# Side-chain swaps in a nanobody designed against an OmpA-like domain

The target was a bacterial OmpA-like domain-containing protein.

Target sequence: MRQLTEITVSGYFSQEIDFPAVLQRQSQALQDLVRDEVIAPLAGAETVPGDGKFCVVTIIGHSDRVDTPGLTSEQRRAQELNASQLRAESAQAFLFSELFALVQGAGGTPPVDLASTQNGAIWTVAVGAADLIHTVPANETQRRENRRVVFQVSAFTP

Starting nanobody (VHH), numbered sequentially along the chain: QLQLVESGGGLVQPGGSLRLSCEASGFIFSKNPMYWYRQAPGKQRELVAFIFINGFTIYADSVKGRFTISRDNAKNTVYLQMNSLRPEDTAIYYCAKDNDDEEDDRYYWGKGTPVTVSS

Predicted starting complex, target first:
Amino acid sequence: MRQLTEITVSGYFSQEIDFPAVLQRQSQALQDLVRDEVIAPLAGAETVPGDGKFCVVTIIGHSDRVDTPGLTSEQRRAQELNASQLRAESAQAFLFSELFALVQGAGGTPPVDLASTQNGAIWTVAVGAADLIHTVPANETQRRENRRVVFQVSAFTP
Amino acid sequence: QLQLVESGGGLVQPGGSLRLSCEASGFIFSKNPMYWYRQAPGKQRELVAFIFINGFTIYADSVKGRFTISRDNAKNTVYLQMNSLRPEDTAIYYCAKDNDDEEDDRYYWGKGTPVTVSS
């Protein structure tokens, strides 16, 4: 059986890239969704390698539009891409740390790094400001909604 | 308490060099991009340079090739090395950090350090 799930975590401050800090500020319901719908399937795929479970998580990093005066369009796009990349990488590191702990706690042999996973994978994509929720944000709240990571989870169980 | 303290400004002849420093406290410096802005008399503040946490840098066209931004995370300090200074570089130079908590202002600003380029 294949399951497809998408979870968005938003609300980054302008210079913020630290995913654990952002997640900690979310409602308990969203924290539980990340645990149950992203981390748990990933850990389940790594706990018993021969059981046919598989999980791929793609983390899409997003930025708000950079509108700093005096920057060229190319410099603004580069800053947007860099911020989105760092957000996705921070979320990837967090997922790996949680995956490691859950596999170990379940009696499996956790992977030593991202390259060592067997049936799970965690990929990152940085899109900068190419896919804004608010193309012309009216306030900082809307800008924080643009600053987000999106987890796309593809899980398979025989 | 969040603080940004600039130093190193002064009077210099055209073609000269200055090194500005900004010592930061009250936040996790290594996890924050840092900015240099400047404001000449009668003008709006303008970005000079900024540096991301991974060392990626961007410069305003007017200073590219002459100014270098750098950071020392162990000292919580961001620097601006200014070479080949010109009279148009005369301004108050400000260190800045993004404002996380309020929608009123985009940045937390330092006090500024004045730079005068004159013969």

All structures and binding outcomes described here were computed predictions, not measurements.

## The CDR loops and the rim of the interface

In round 1, the I53V+Y59W+D100W variant was predicted to gain affinity over the starting nanobody. In CDR3, D100 had rested against target F13, whereas W100 reached both F13 and E16 and hydrogen-bonded to the backbone of target S14. In CDR2, V53 kept target I17 but lost L86, and position 59 retained its backbone hydrogen bond to target Q75. The indole of W100, a broad ring with an NH donor, plausibly suited this target loop, although the three swaps were not separated. The variant became the working design.

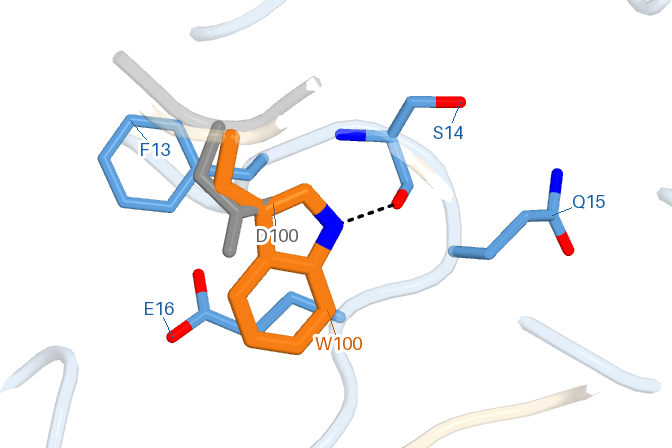
D100W beside target F13, S14, Q15 and E16, with the old side chain in gray, the new one in orange and target residues in blue. These views use one predicted model apiece and draw its polar contacts as dashes; the text counts only contacts that most of the models share.

Introducing I28T in round 2 gave no appreciable shift in predicted binding. Neither side chain at this CDR1 position made steady contact with the target, which probably explained the indifference. The working design kept I28.

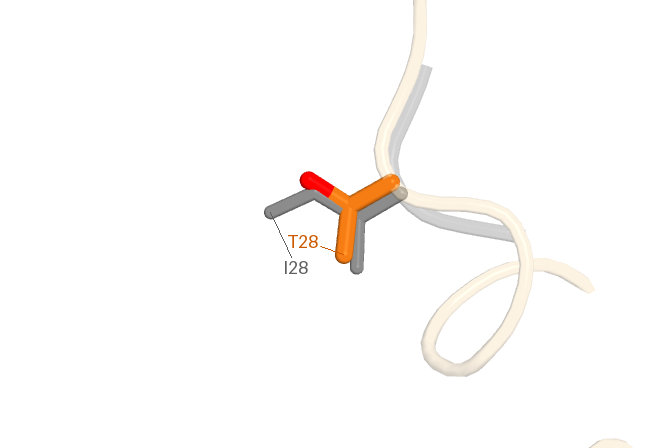
I28T, with no target residue near enough to be drawn.

With the working design as the baseline, F52L+V53N in round 3 sharply lowered predicted affinity. Binder F52 had lain against target Q15, N82, A83 and L86, and V53 against target I17, but the variant could not be placed reliably on the target. Removing a ring while making its neighbour polar may have undermined a largely hydrophobic patch. Neither swap was kept.

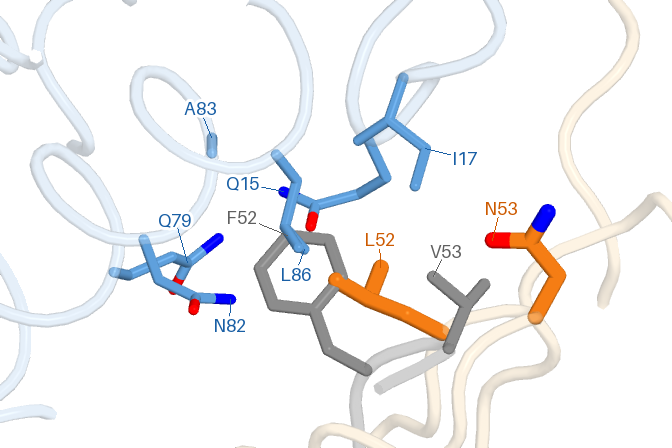
F52L+V53N with target Q15, I17, Q79, N82, A83 and L86.

In terms of modelled binding, the F56L+W59Y+W100Y variant of round 4 was severely impaired. Binder L56 held target N82 but no longer reached A78. Y100 still met target F13 and E16 but lacked the hydrogen bond to S14, while Y59 preserved the backbone bond to target Q75. Binder F52 also lost target Q15. The smaller side chains at 56 and 100 were the likelier causes, and the variant was set aside.

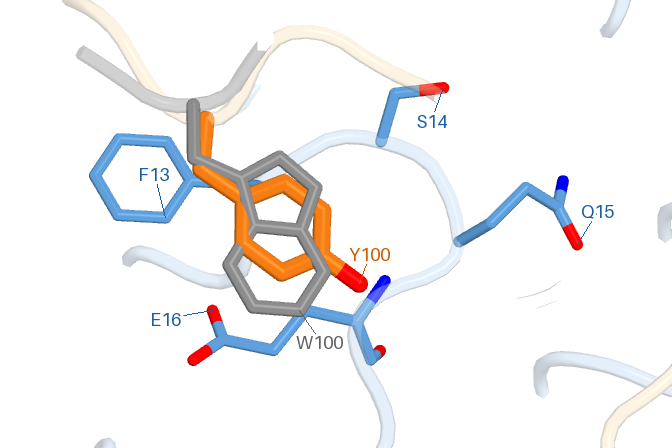
W100Y with target F13, S14, Q15 and E16.

The G55D variant of round 5 was predicted to gain affinity. Neither residue at this CDR2 position touched the target steadily, and the only change in contacts was that binder F50 left target Q15, so the contacts did not explain the gain. An effect on loop shape or charge was possible. D55 entered the working design.

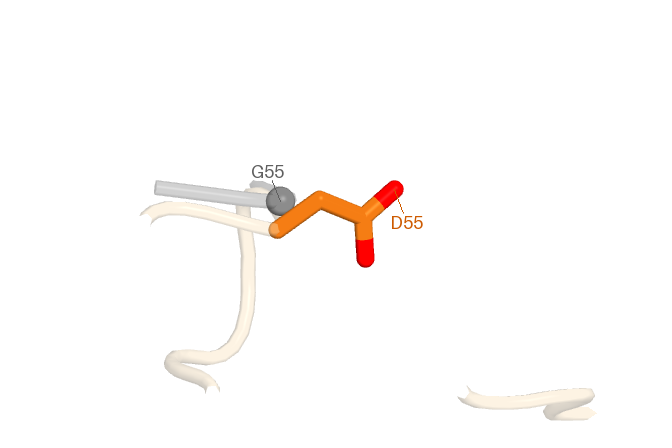
G55D, with no target residue close enough to be shown.

## CDR3 and the helix-facing side of CDR2

Introducing D98Q in round 6 brought a decline in predicted binding. Binder D98 had sat against target Q15, whereas Q98 only grazed target S14. The salt bridge from binder R106 to target D67 also disappeared, as did the contact of binder F52 with target I17. The short, charged aspartate may have helped to organize CDR3, and it was retained.

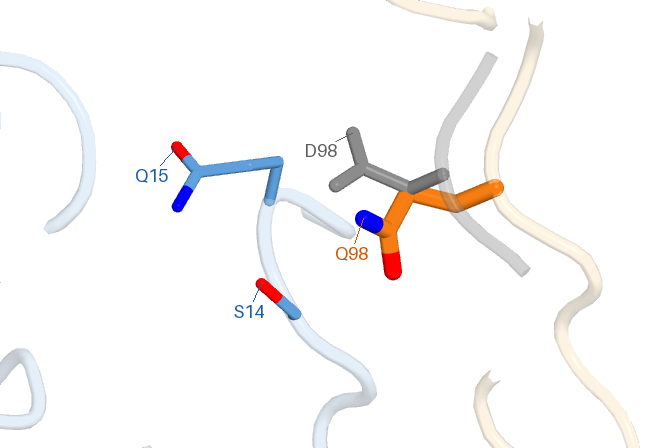
D98Q with target S14 and Q15.

Relative to the working design, F56L+W100P+R106T in round 7 greatly lowered computed affinity. No dependable model of the complex emerged. Binder F56 had covered target A78, Q79 and N82, W100 had engaged target F13, S14 and E16, and R106 had paired with target D67. The swaps removed two rings and a positive charge, and proline may also have constrained CDR3, but their shares of the loss were unresolved. None was carried forward.

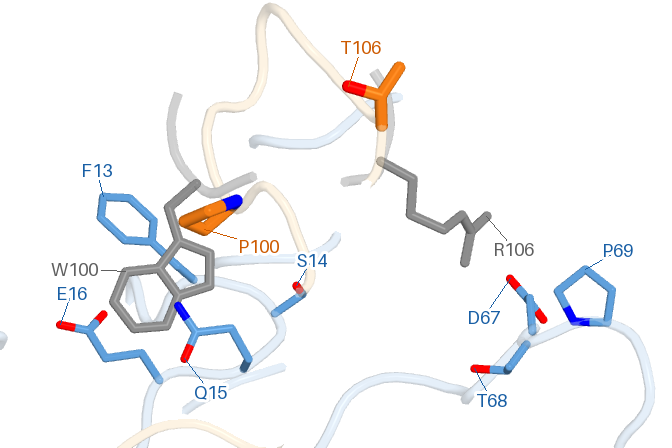
W100P+R106T with target F13, S14, Q15, E16, D67, T68 and P69.

In predicted binding, the N54G variant of round 8 was impaired. Binder N54 had hydrogen-bonded to N82 and leaned on L86, one turn apart on the target helix. Glycine, having no side chain, kept neither contact, which suggested that the amide was a useful anchor. N54 stayed in place.

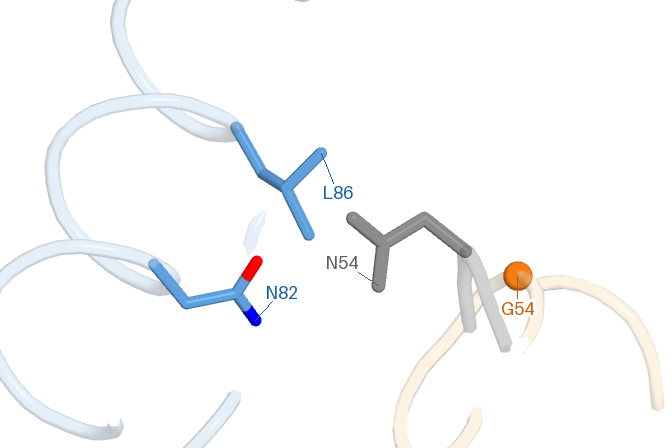
N54G with target N82 and L86.

In round 9, the F50S+F56K+D98L variant was predicted to lose much of its affinity. Binder F50 and F56 had both lain against target Q79, with F56 also covering A78 and N82, and D98 had met target Q15. The variant had no credible bound arrangement from which to read new contacts. Exchanging two rings for a small hydroxyl and a flexible cation probably weakened packing on the helix, and losing the aspartate may have added to this. The working design was unchanged.

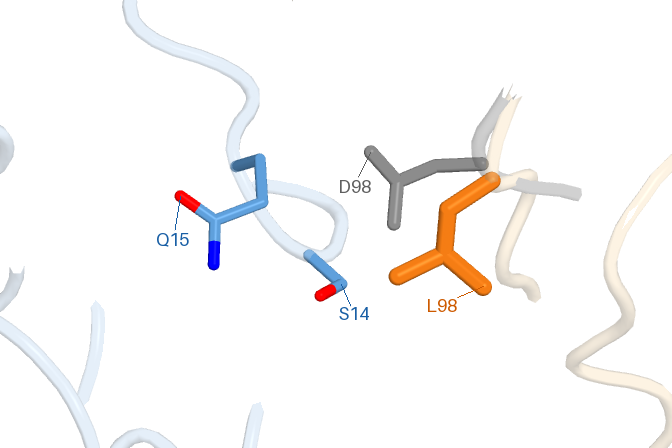
D98L with target S14 and Q15, the variant superposed on the earlier design's pose.

Introducing Y35Q+D98Q+Y107S in round 10 produced a steep decline in modelled binding. Binder Q35 formed a hydrogen bond to target Q15, which Y35 had only brushed, while Q98 shifted to target S14 and S107 lost a marginal contact with target T68. Binder F50 and W100 picked up target Q15, but F52 lost target Q15 and I17. The R106 salt bridge broke, and binder D105 approached the like-charged target E140. The loss exceeded that from D98Q alone, implying a further cost from one or both tyrosine swaps despite the new hydrogen bond. The variant was dropped.

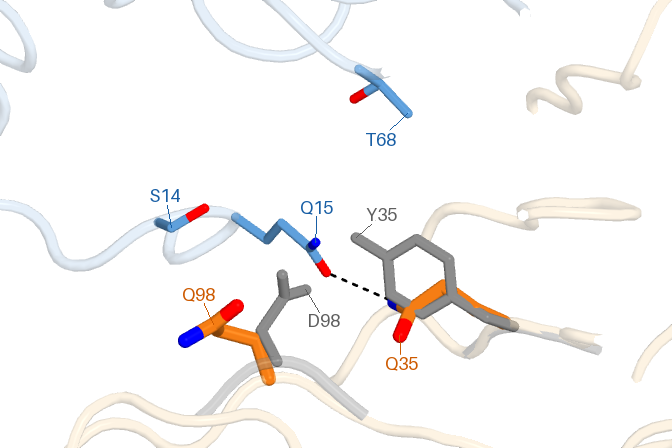
Y35Q+D98Q with target S14, Q15 and T68.

Against the working design, F52L in round 11 lowered predicted affinity. The phenyl ring had spanned target Q15 and I17 in the loop and L86 in the helix, whereas leucine settled on target N82 alone. Hydrophobicity without the reach of a flat ring appeared insufficient to bridge the two surfaces, and F52 was kept.

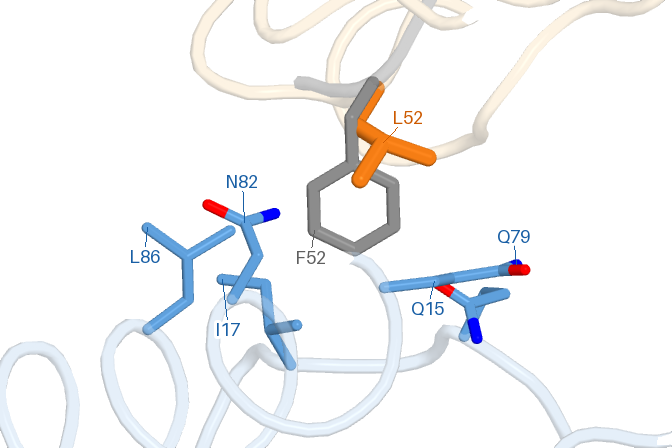
F52L with target Q15, I17, Q79, N82 and L86.

As to computed binding, the P33L+D98S+W100F variant of round 12 was heavily impaired, and its position on the target was uncertain. Binder P33 and D98 had both contacted target Q15, and phenylalanine lacked the ring NH available to W100 for bonding to target S14. All three swaps faced the same target loop and may have disturbed that fit together. None was adopted.

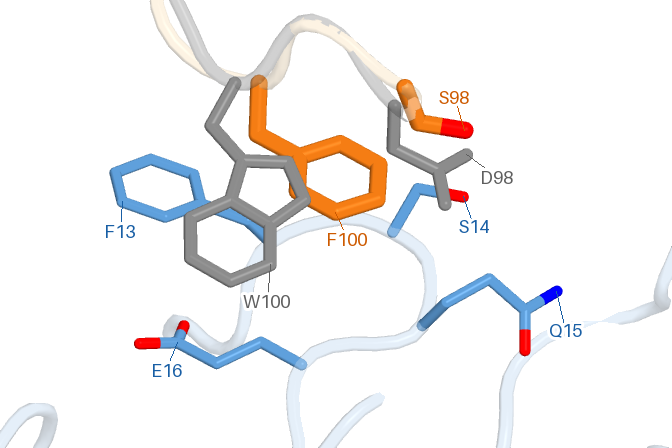
D98S+W100F with target F13, S14, Q15 and E16, the variant overlaid on the earlier design's pose.

## The target helix and its neighbouring loops

The F56L+E102S+Y107K variant of round 13 was predicted to lose affinity. Binder L56 kept target N82 but gave up A78 and Q79, and F52 lost target Q15, I17 and L86. K107 lacked the tyrosine's faint contact with target T68. A backbone hydrogen bond appeared between S102 and target R144, and binder L47 and F50 gained target T68 and Q15, respectively. These additions apparently did not offset the diminished aromatic packing, and the working design stood.

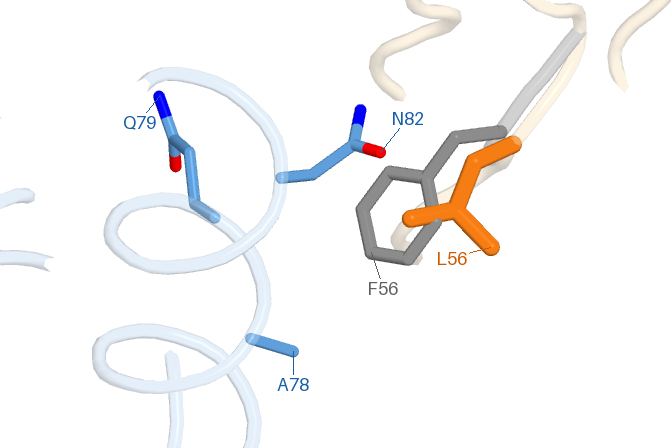
F56L with target A78, Q79 and N82.

Introducing N54Q+R106H in round 14 led to a large decline in predicted binding. Q54, one methylene longer than asparagine, lost the hydrogen bond to target N82 and only skimmed L86. H106, shorter than arginine and mostly uncharged, lost the salt bridge to target D67. Either loss could have mattered, and new contacts from binder D98 to target S14 and binder F50 to target Q15 did not appear to compensate. Both swaps were discarded.

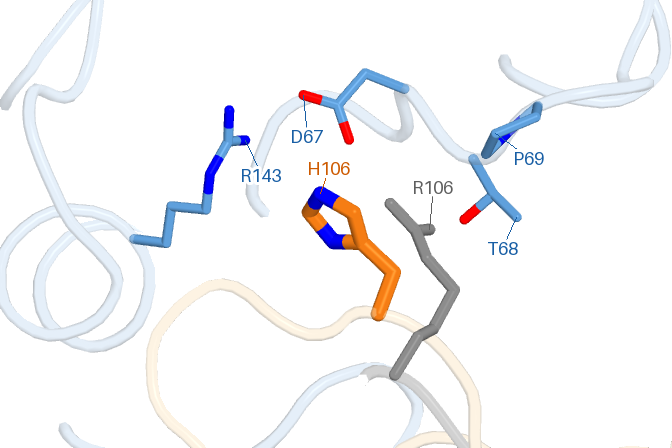
R106H with target D67, T68, P69 and R143.

With the working design as the baseline, W59Y+W100D in round 15 lowered modelled affinity. Both swaps restored starting residues. Y59 kept the backbone bond to target Q75, whereas D100 retained target F13 but lost E16 and the bond to S14. This supported a contribution from the tryptophan pair, with the contacts pointing to W100 without isolating it. Both tryptophans remained.

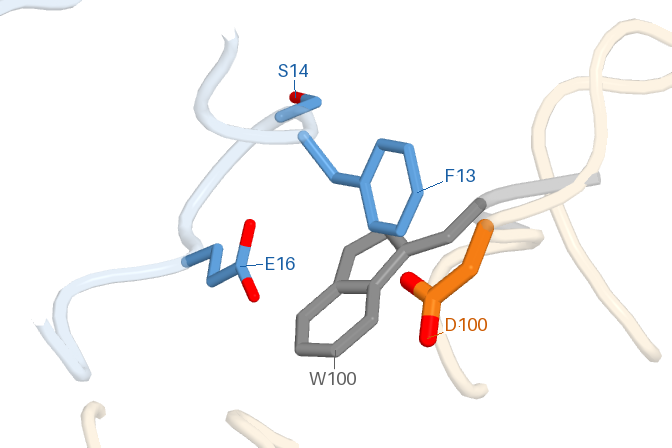
W100D with target F13, S14 and E16.

In terms of predicted binding, the I58L+D104E variant of round 16 was improved. Binder L58 stayed against target L71 and Q75 but no longer met Q79, and neither acidic residue at position 104 made steady target contact. The contacts offered no clear reason for the gain, which could have come from either conservative swap. Both joined the working design.

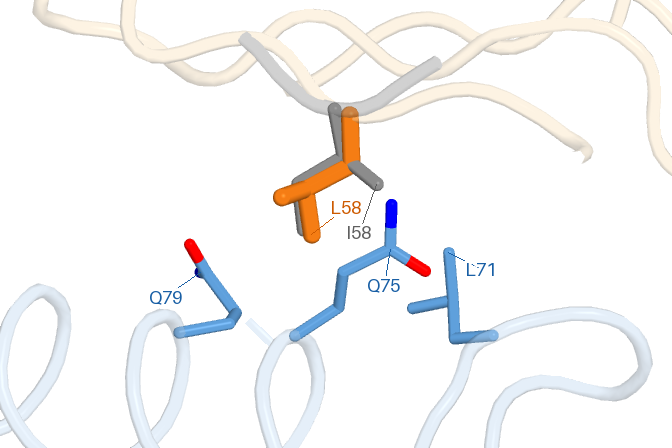
I58L with target L71, Q75 and Q79.

In round 17, the N54L variant was predicted to suffer a large loss of affinity. Leucine, close to asparagine in shape but nonpolar, held neither target N82 nor L86, although binder L58 gained target Q79. The position seemed to depend on polar chemistry more than on filling space, and the swap was rejected.

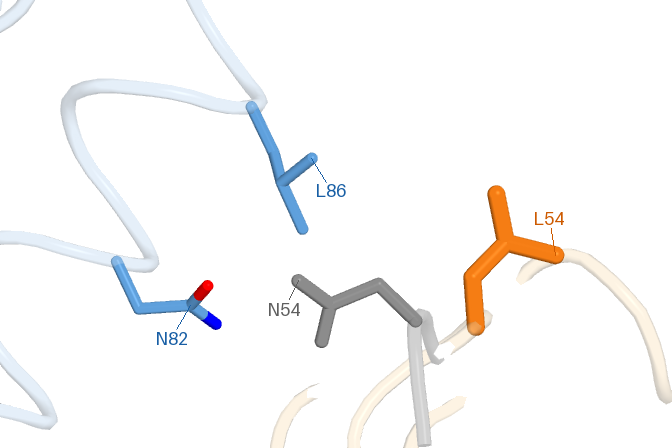
N54L with target N82 and L86.

Introducing N54V in round 18 caused a sharp decline in computed binding. Valine kept contact with target L86 but made no hydrogen bond to N82, and target Q79 lost binder F52 while gaining L58. Every replacement at position 54 had lacked that bond, making it the simplest shared explanation for the losses. The working design retained N54.

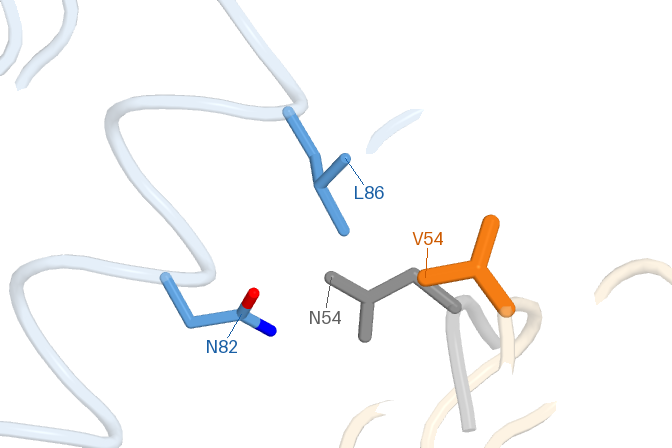
N54V with target N82 and L86.

## The interface as a whole

The best design overall was that of round 16, which carried I53V+G55D+I58L+Y59W+D100W+D104E. It was predicted to bind far better than the starting nanobody, with a confidently modelled interface.

Final sequence: QLQLVESGGGLVQPGGSLRLSCEASGFIFSKNPMYWYRQAPGKQRELVAFIFVNDFTLWADSVKGRFTISRDNAKNTVYLQMNSLRPEDTAIYYCAKDNWDEEEDRYYWGKGTPVTVSS

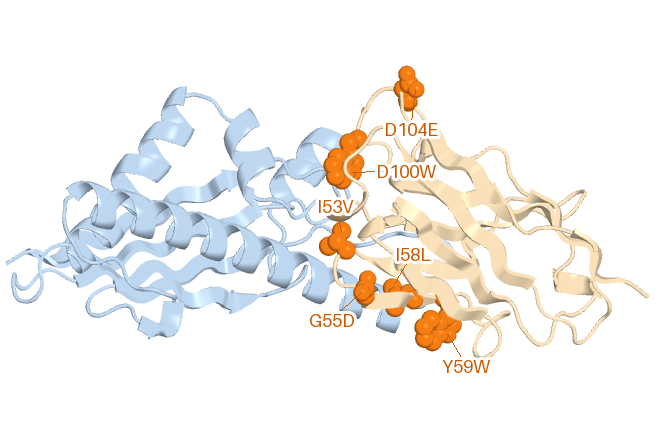
The final complex, with the target in pale blue, the binder in pale orange and side chains that differ from the start as orange spheres.

Along the target helix, the predictions favored aromatic rings around one short amide. Binder F52 bridged the helix and the target loop at Q15 and I17, and N54 hydrogen-bonded to target N82, with single swaps supporting both residues. Binder F50 and F56 covered the region around target Q79, though they were tested only in combinations. Binder L58 and the backbone of W59 extended the contact to target Q75.

On the target loops, the predictions favored aspartate at binder position 98 beside target Q15. Combined swaps also pointed to tryptophan at 100 against target F13, S14 and E16, and to arginine at 106 opposite target D67. Away from direct contact, aspartate was preferred to glycine at binder position 55. The predictions argued against shrinking the interface rings, replacing N54 with glycine or a nonpolar residue, and giving up the salt bridge to target D67, even when new contacts formed elsewhere.